Q: What surface of human Mucin-6 (MUC6) does this minibinder cover?

A: A patch of strands, loops and a little helix. All structures and binding changes here are computed, and none is confirmed by measurement.

Q: The target is: GHCSLEGGSFVTTFDARPYRFHGTCTYILLQSPQLPEDGALMAVYDKSGVSHSETSLVAVVYLSRQDKIVISQDEVVTNNGEAKWLPYKTRNITVFRQTSTHLQMATSFGLELVVQLRPIFQAYVTVGPQFRGQTRGLCGNFNGDTTDDFTTSMGIAEGTASLFVDSWRAGNCPAALERETDPCS

The starting binder is: DTLREEATRLFEEASKLMEEAERAFEAGNFEEAFRLAKEAGRLIEEAIREAYEAIKEAMTDSRTYLLLRYAEWLADIVEEFIERVEEEL

Predicted starting complex, target first:
């Protein structure tokens, strides 16, 4: 299964459903019982360029009980807040420079992450077949059916990307405030 | 964070009870499976409440949100399991 995070906050789910959103928060991309130590892959988005409505990916985070691995657009890799030289290896995870512009995080549990650092910070998530039907988050549920890929953290399938994405926030963020405000009344 | 630690403990205990409930169901011990699943449900509801309180009280790190999302997923599993067990009783 493949999930991609490309320019302008575009996402393509494991079931190949594309969508775009505008948000400035940390979001859960992928959680699964297949990830050890209650692990999750998360994405951090922030404002991009001069447009107030444009947002882009600024970091990818793998978080578990033991590790918090951050790969950020400043090209620094940290674990639990400490900068790490590449290649960096834990028991189950290896982070290494794939090319001059790409980093790769390979794992023993079927998760692979490739991060393009330049010219645009983008990420590509690959999961093995053991994840089929066992994922939640912005990358969808990997069940072969695009109609329920917008399943919220409460288990409700939504028809719009914005409600779905907002449910997967992993921080207190102001992104939902503009949707609650009626500036034209 | 003390509230996150308590919620984590409750989540872990509920997960263990569900593993035991699943084994009891597979062994045909449906009354035991039901009892274990109901207790797991009670613990996970408390874990969810504790996680929400932790989010309200402080600028909460992503670990608390992740715990909440996993707890919500387990709660869905428990509810579905209880429905299956009730059909056997």
């Amino acid at each position: 299964g493949h999930c991609s995070l490309e320019g302008g906050s575009f996402v393509t789910t494991f079931d190949a459903r594309p969508y775009r959103f505008h948000g400035t928060c940390t979001y859960i991309l992928l959680q699964s019982p297949q990830l050890p130590e209650d692990g999750a892959l998360m994405a951090v988005y922030d404002k991009s360029g001069v447009s107030h409505s444009e947002t882009s990916l600024v970091a990818v985070v793998y978080l578990s009980r033991q590790d918090k691995i951050v790969i950020s657009q400043d090209e620094v890799v940290t674990n639990n807040g400490e900068a790490k030289w590449l290649p960096y290896k834990t028991r189950n995870i290896t982070v290494f420079r794939q090319t001059s512009t790409h980093l790769q995080m390979a794992t023993s549990f079927g998760l692979e992450l490739v991060v393009q650092l330049r010219p645009i910070f983008q990420a590509y998530v690959t999961v093995g077949p053991q994840f089929r039907g066992q994922t939640r988050g912005l990358c969808g549920n990997f069940n072969g059916d695009t109609t329920d890929d917008f399943t919220t953290s409460m288990g409700i399938a939504e028809g719009t990307a914005s409600l779905f994405v907002d449910s997967w926030r992993a921080g207190n963020c102001p992104a939902a405030l503009e949707r609650e405000t009626d500036p034209c009344s | 964070d003390t509230l996150r630690e308590e919620a984590t403990r409750l989540f872990e205990e509920a997960s263990k009870l569900m593993e035991e409930a699943e084994r009891a169901f597979e062994a045909g011990n449906f009354e035991e499976a039901f009892r274990l699943a109901k207790e797991a449900g009670r613990l996970i509801e408390e874990a969810i409440r504790e996680a929400y309180e932790a989010i309200k009280e402080a600028m909460t790190d992503s670990r608390t949100y992740l715990l909440l999302r996993y707890a919500e997923w387990l709660a869905d599993i428990v509810e579905e399991f209880i429905e299956r067990v009730e059909e056997e009783l």

What do the binder mutations E72->L and W73->Q do?

A: On helix 3, E72 rests against target M154, and W73 against target Q31, S32, P33, Q134, T135 and R136. The variant is inferior by the score, so the start remains the current lead. No reliable pose emerges, perhaps because glutamine cannot replace the broad ring, though either mutation could be responsible.

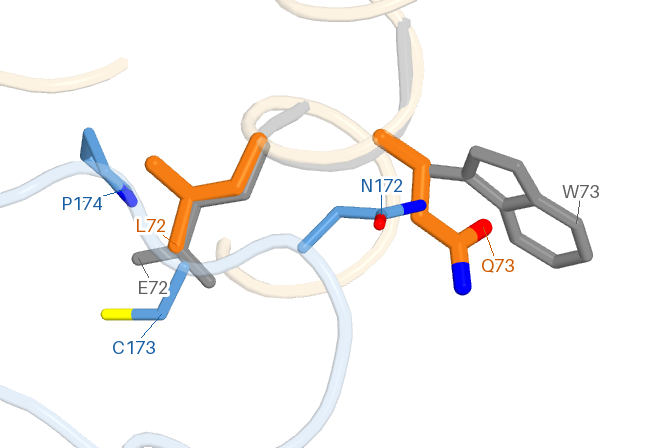
W73->Q and E72->L, old binder overlaid on the new pose, with old side chains gray, new ones orange and target N172, C173 and P174 blue. In every panel, a dashed line is a polar contact in that particular model; a bond that most other predictions lack is treated as absent in the text.

Q: And T8->E with T60->D?

A: T8, on helix 1, has no stable contact, while loop residue T60 grazes target N172. The pair is predicted to boost binding and becomes the current lead. E8 stays free, but D60 settles against N172, a polar pairing that may help.

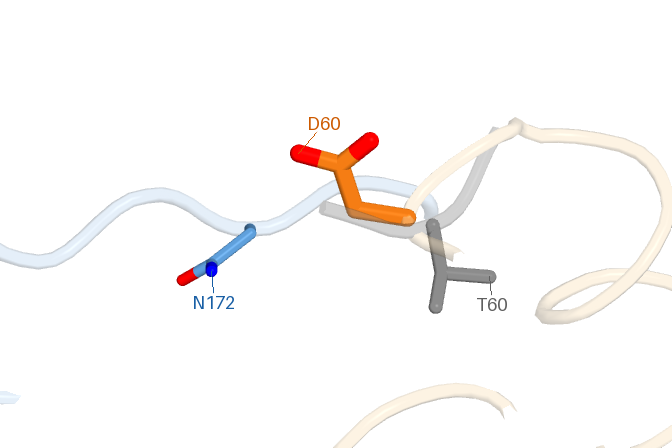
T60->D beside target N172.

Q: What about E8->T with D60->M?

A: E8 has no partner, and D60 lies against target N172. This variant is far inferior by the score and cannot be placed reliably. Greasy methionine may suit that polar neighbor poorly, but its effect is not isolated.

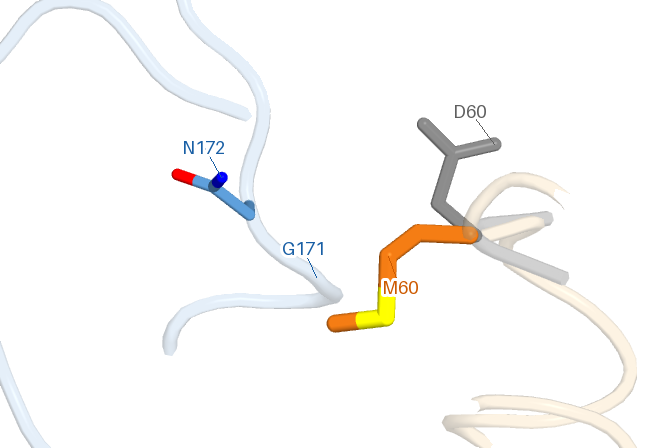
D60->M with target G171 and N172.

Q: Suppose E8->T comes with F11->W?

A: Neither helix 1 residue steadily touches the target. The mutations are predicted to diminish binding sharply, and the pose is uncertain. The contacts offer no explanation.

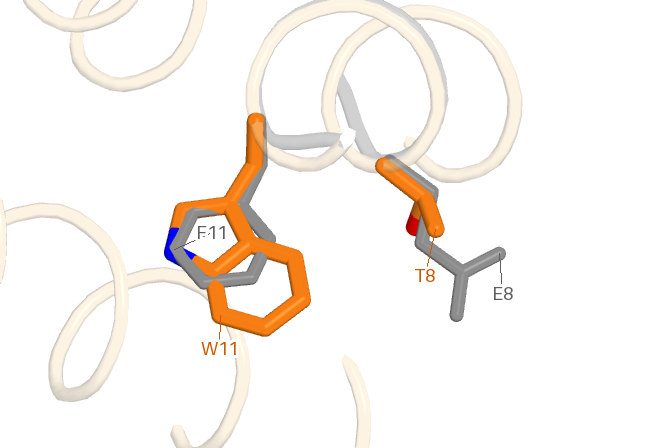
F11->W and E8->T, old binder overlaid on the new pose.

Q: And E8->T with F11->N?

A: Again, neither old residue has a lasting contact. By the score this is also far inferior, with no dependable pose. F11 may support the binder's fold, or E8->T, shared by these three variants, may be the costly part.

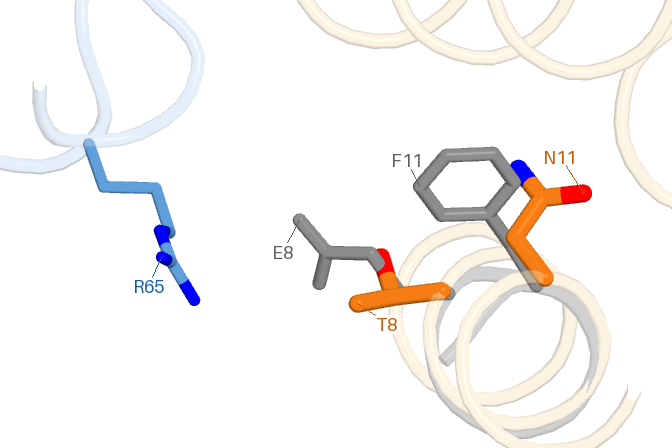
F11->N and E8->T with target R65.

Q: What happens with E12->S?

A: E12, on helix 1, forms a salt bridge with target R65. Predicted binding is essentially unchanged, so the current lead keeps E12. Serine loses the bridge, but new hydrogen bonds may compensate, linking the binder's I55 backbone to target N172 and binder Y65 to the target's G171 backbone.

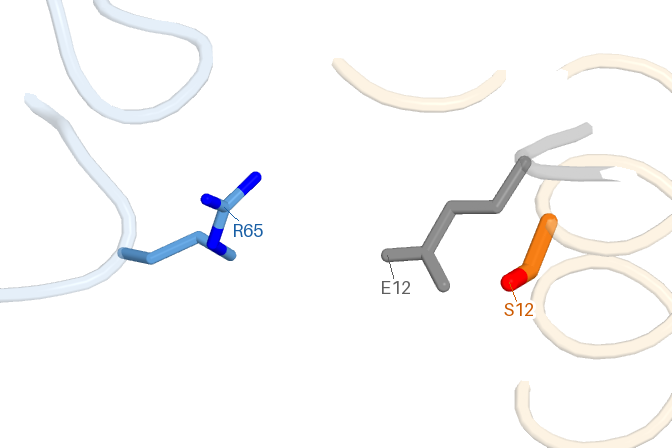
E12->S with target R65.

Q: And E12->D?

A: This shortens the acid that pairs with target R65. It is superior by the score and is carried forward. D12 keeps the bridge despite sitting near the target's like-charged D38, and binder Y65 gains hydrogen bonds to target G171 and N172. Adding bonds while retaining the bridge may be its advantage over serine.

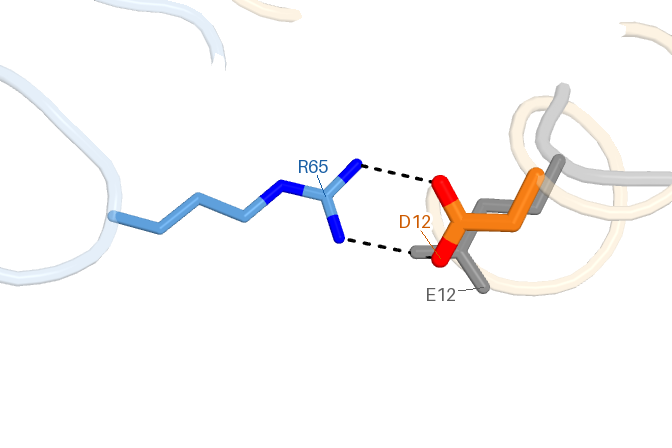
E12->D with target R65.

Q: How do M59->Y, Y70->Q and W73->H fare together?

A: The backbone of loop residue M59 hydrogen-bonds to target N172. Y70, on helix 3, contacts target Q31, S32 and D38 and bonds to the S32 and G39 backbones, while W73 spans the target loops around P33 and T135. The trio is predicted to diminish binding greatly. No trustworthy pose results, plausibly because smaller, polar replacements leave those loops uncovered.

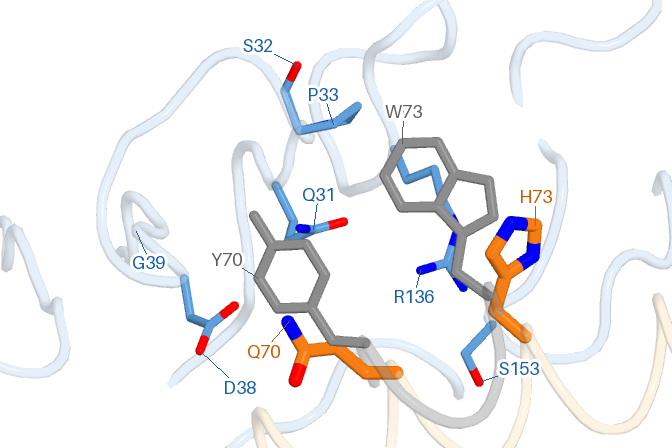
W73->H and Y70->Q with target Q31, S32, P33, D38 and R136.

Q: What of R63->M with R69->W?

A: Both sit on helix 3. R63 leans on target L63 and bonds to the S64 backbone; R69 meets target I28, S153 and W168 and bonds to the S167 and R169 backbones. The variant is far inferior by the score, its placement unresolved. Lost hydrogen bonds or crowding by tryptophan could be why.

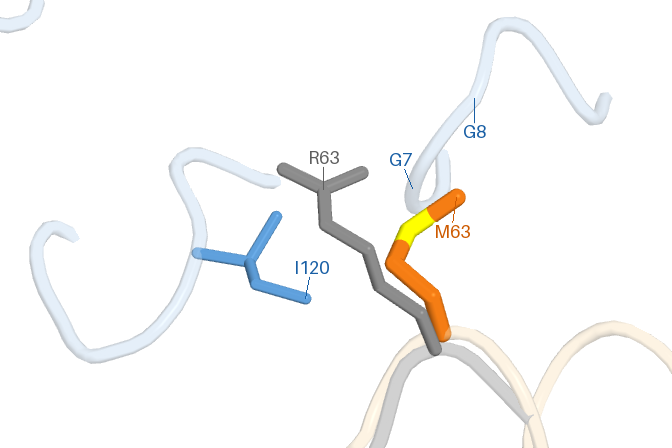
R63->M with target G7, G8 and I120, old binder overlaid on the new pose.

Q: And S15->R, A58->G and R63->W?

A: S15 on helix 1 and A58 in the loop lack steady partners, while R63 touches target L63 and S64. Together the mutations are predicted to boost binding, and all enter the current lead. R15 forms a salt bridge with target D38, though near the target's positive R65. W63 lies across target D38, L63 and R65, G58 stays free, and binder L66 gains target M42. The bridge and wider packing probably outweigh the loss of binder Y65's bond to target N172.

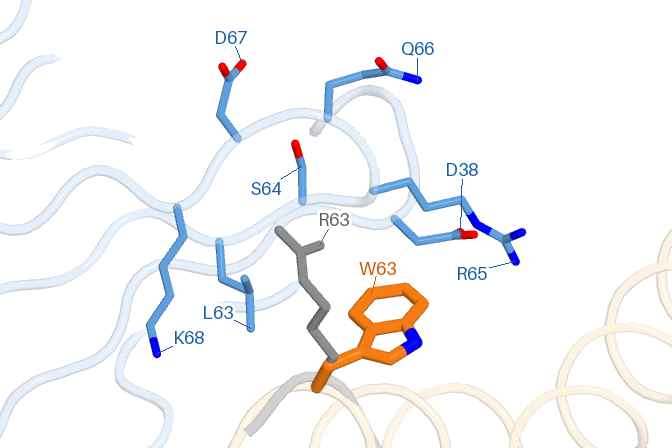
R63->W with target D38, L63, S64 and R65.

Q: What does M59->D with S62->P do?

A: M59 now has no stable contact. S62, on helix 3, touches target M42 and bonds to the A170 backbone. Superior by the score, this variant becomes the current lead. D59 is free, P62 keeps M42, and binder E8 gains a salt bridge with target R65, although binder R69 loses its backbone bonds and E72 leaves target M154. Proline may steady the start of the helix, but the two mutations cannot be separated.

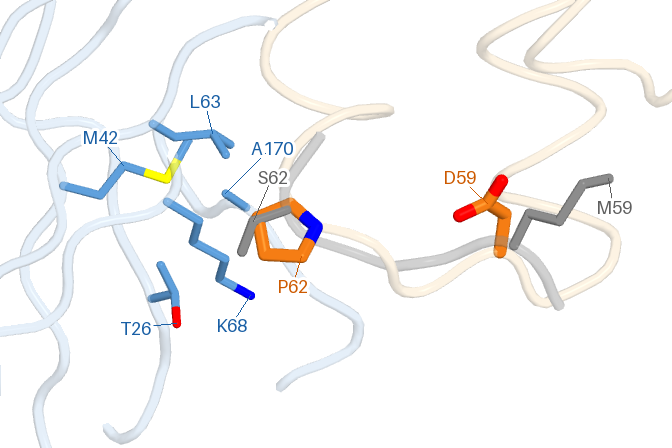
S62->P and M59->D with target M42, L63 and A170.

Q: How about I55->V with P62->S?

A: I55, on helix 2, has no steady partner, and P62 rests on target M42. The pair is predicted to diminish binding steeply, leaving no credible pose. A looser binder core or a more flexible helix start might explain it.

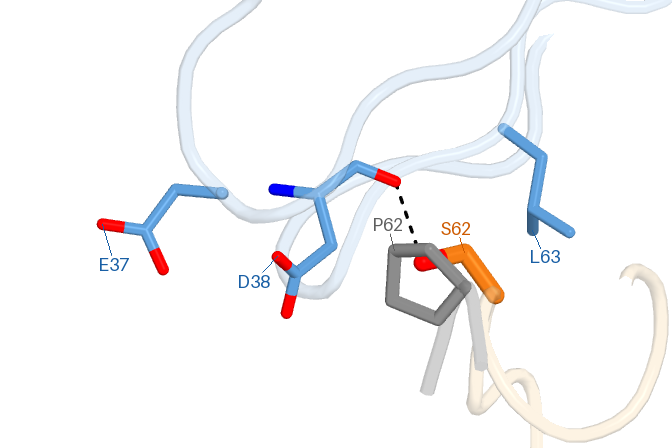
P62->S with target E37, D38 and L63, old binder overlaid on the new pose.

Q: And P62->S with Y65->W?

A: P62 contacts target M42, while Y65, further along helix 3, covers target A170 and G171 and bonds to the G171 backbone. The result is far inferior by the score. S62 keeps M42 and regains its A170 bond, but W65 packs without the G171 bond, and binder E8 loses its bridge. Since earlier leads tolerate serine, tyrosine's missing hydroxyl is a reasonable suspect.

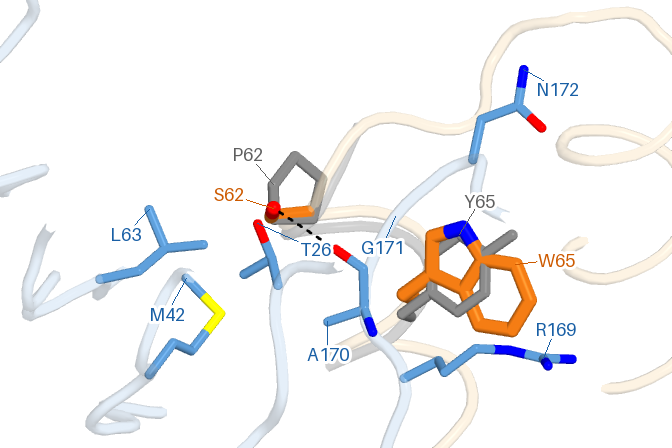
Y65->W and P62->S with target M42, A170, G171 and N172.

Q: What does R69->Q do?

A: R69 lies against target I28, S153 and W168, hydrogen-bonding to S153. The variant is about level by the score, and the current lead stands. Q69 retains I28 and W168, suggesting that packing matters more here than charge.

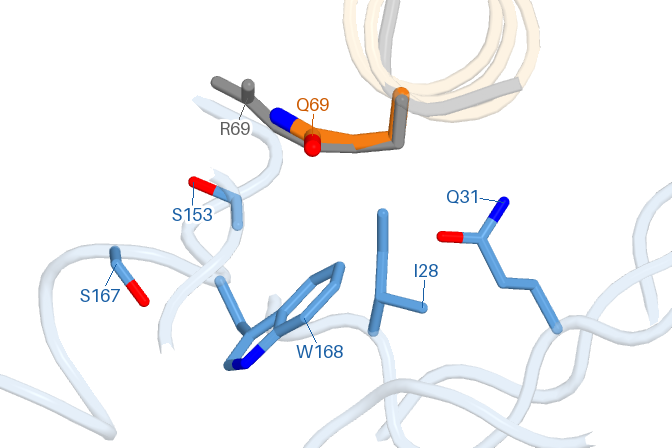
R69->Q with target I28, S153 and W168.

Q: Which design is best overall?

A: The one carrying T8->E, E12->D, S15->R, A58->G, M59->D, T60->D, S62->P and R63->W. It is far superior to the start by the score, and its interface is modelled with confidence.

Its sequence is: DTLREEAERLFDEARKLMEEAERAFEAGNFEEAFRLAKEAGRLIEEAIREAYEAIKEGDDDPWTYLLLRYAEWLADIVEEFIERVEEEL

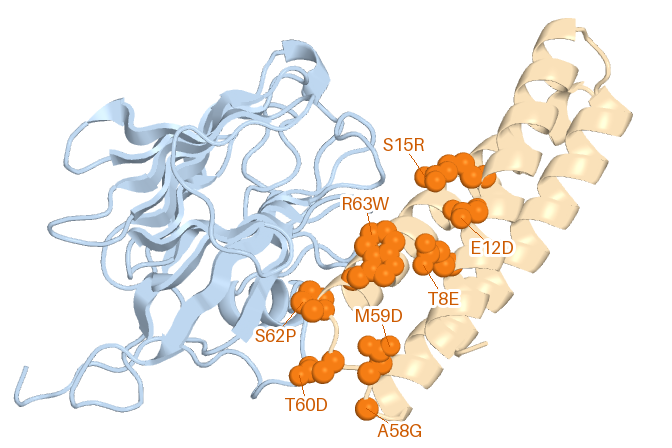
The whole final complex, target pale blue and binder pale orange, with side chains that differ from the start as orange spheres.

Q: What does this target want from a binder?

A: The predictions favor an aromatic face on helix 3: W63 over target L63, Y65 at target G171, and Y70 and W73 across the loops around target S32 and T135. Nonpolar P62 and L66 cover target M42, and position 69 accepts arginine or glutamine against target I28 and W168. Complementary charges surround this face, with binder E8 and D12 at target R65, R15 at target D38, and D76 at target R136.

They disfavor combinations that shrink Y70 or W73, put tryptophan at 65 or 69, or replace E8, F11, D60 or P62. Those mutations all come with others, so each one's share of the predicted loss is uncertain.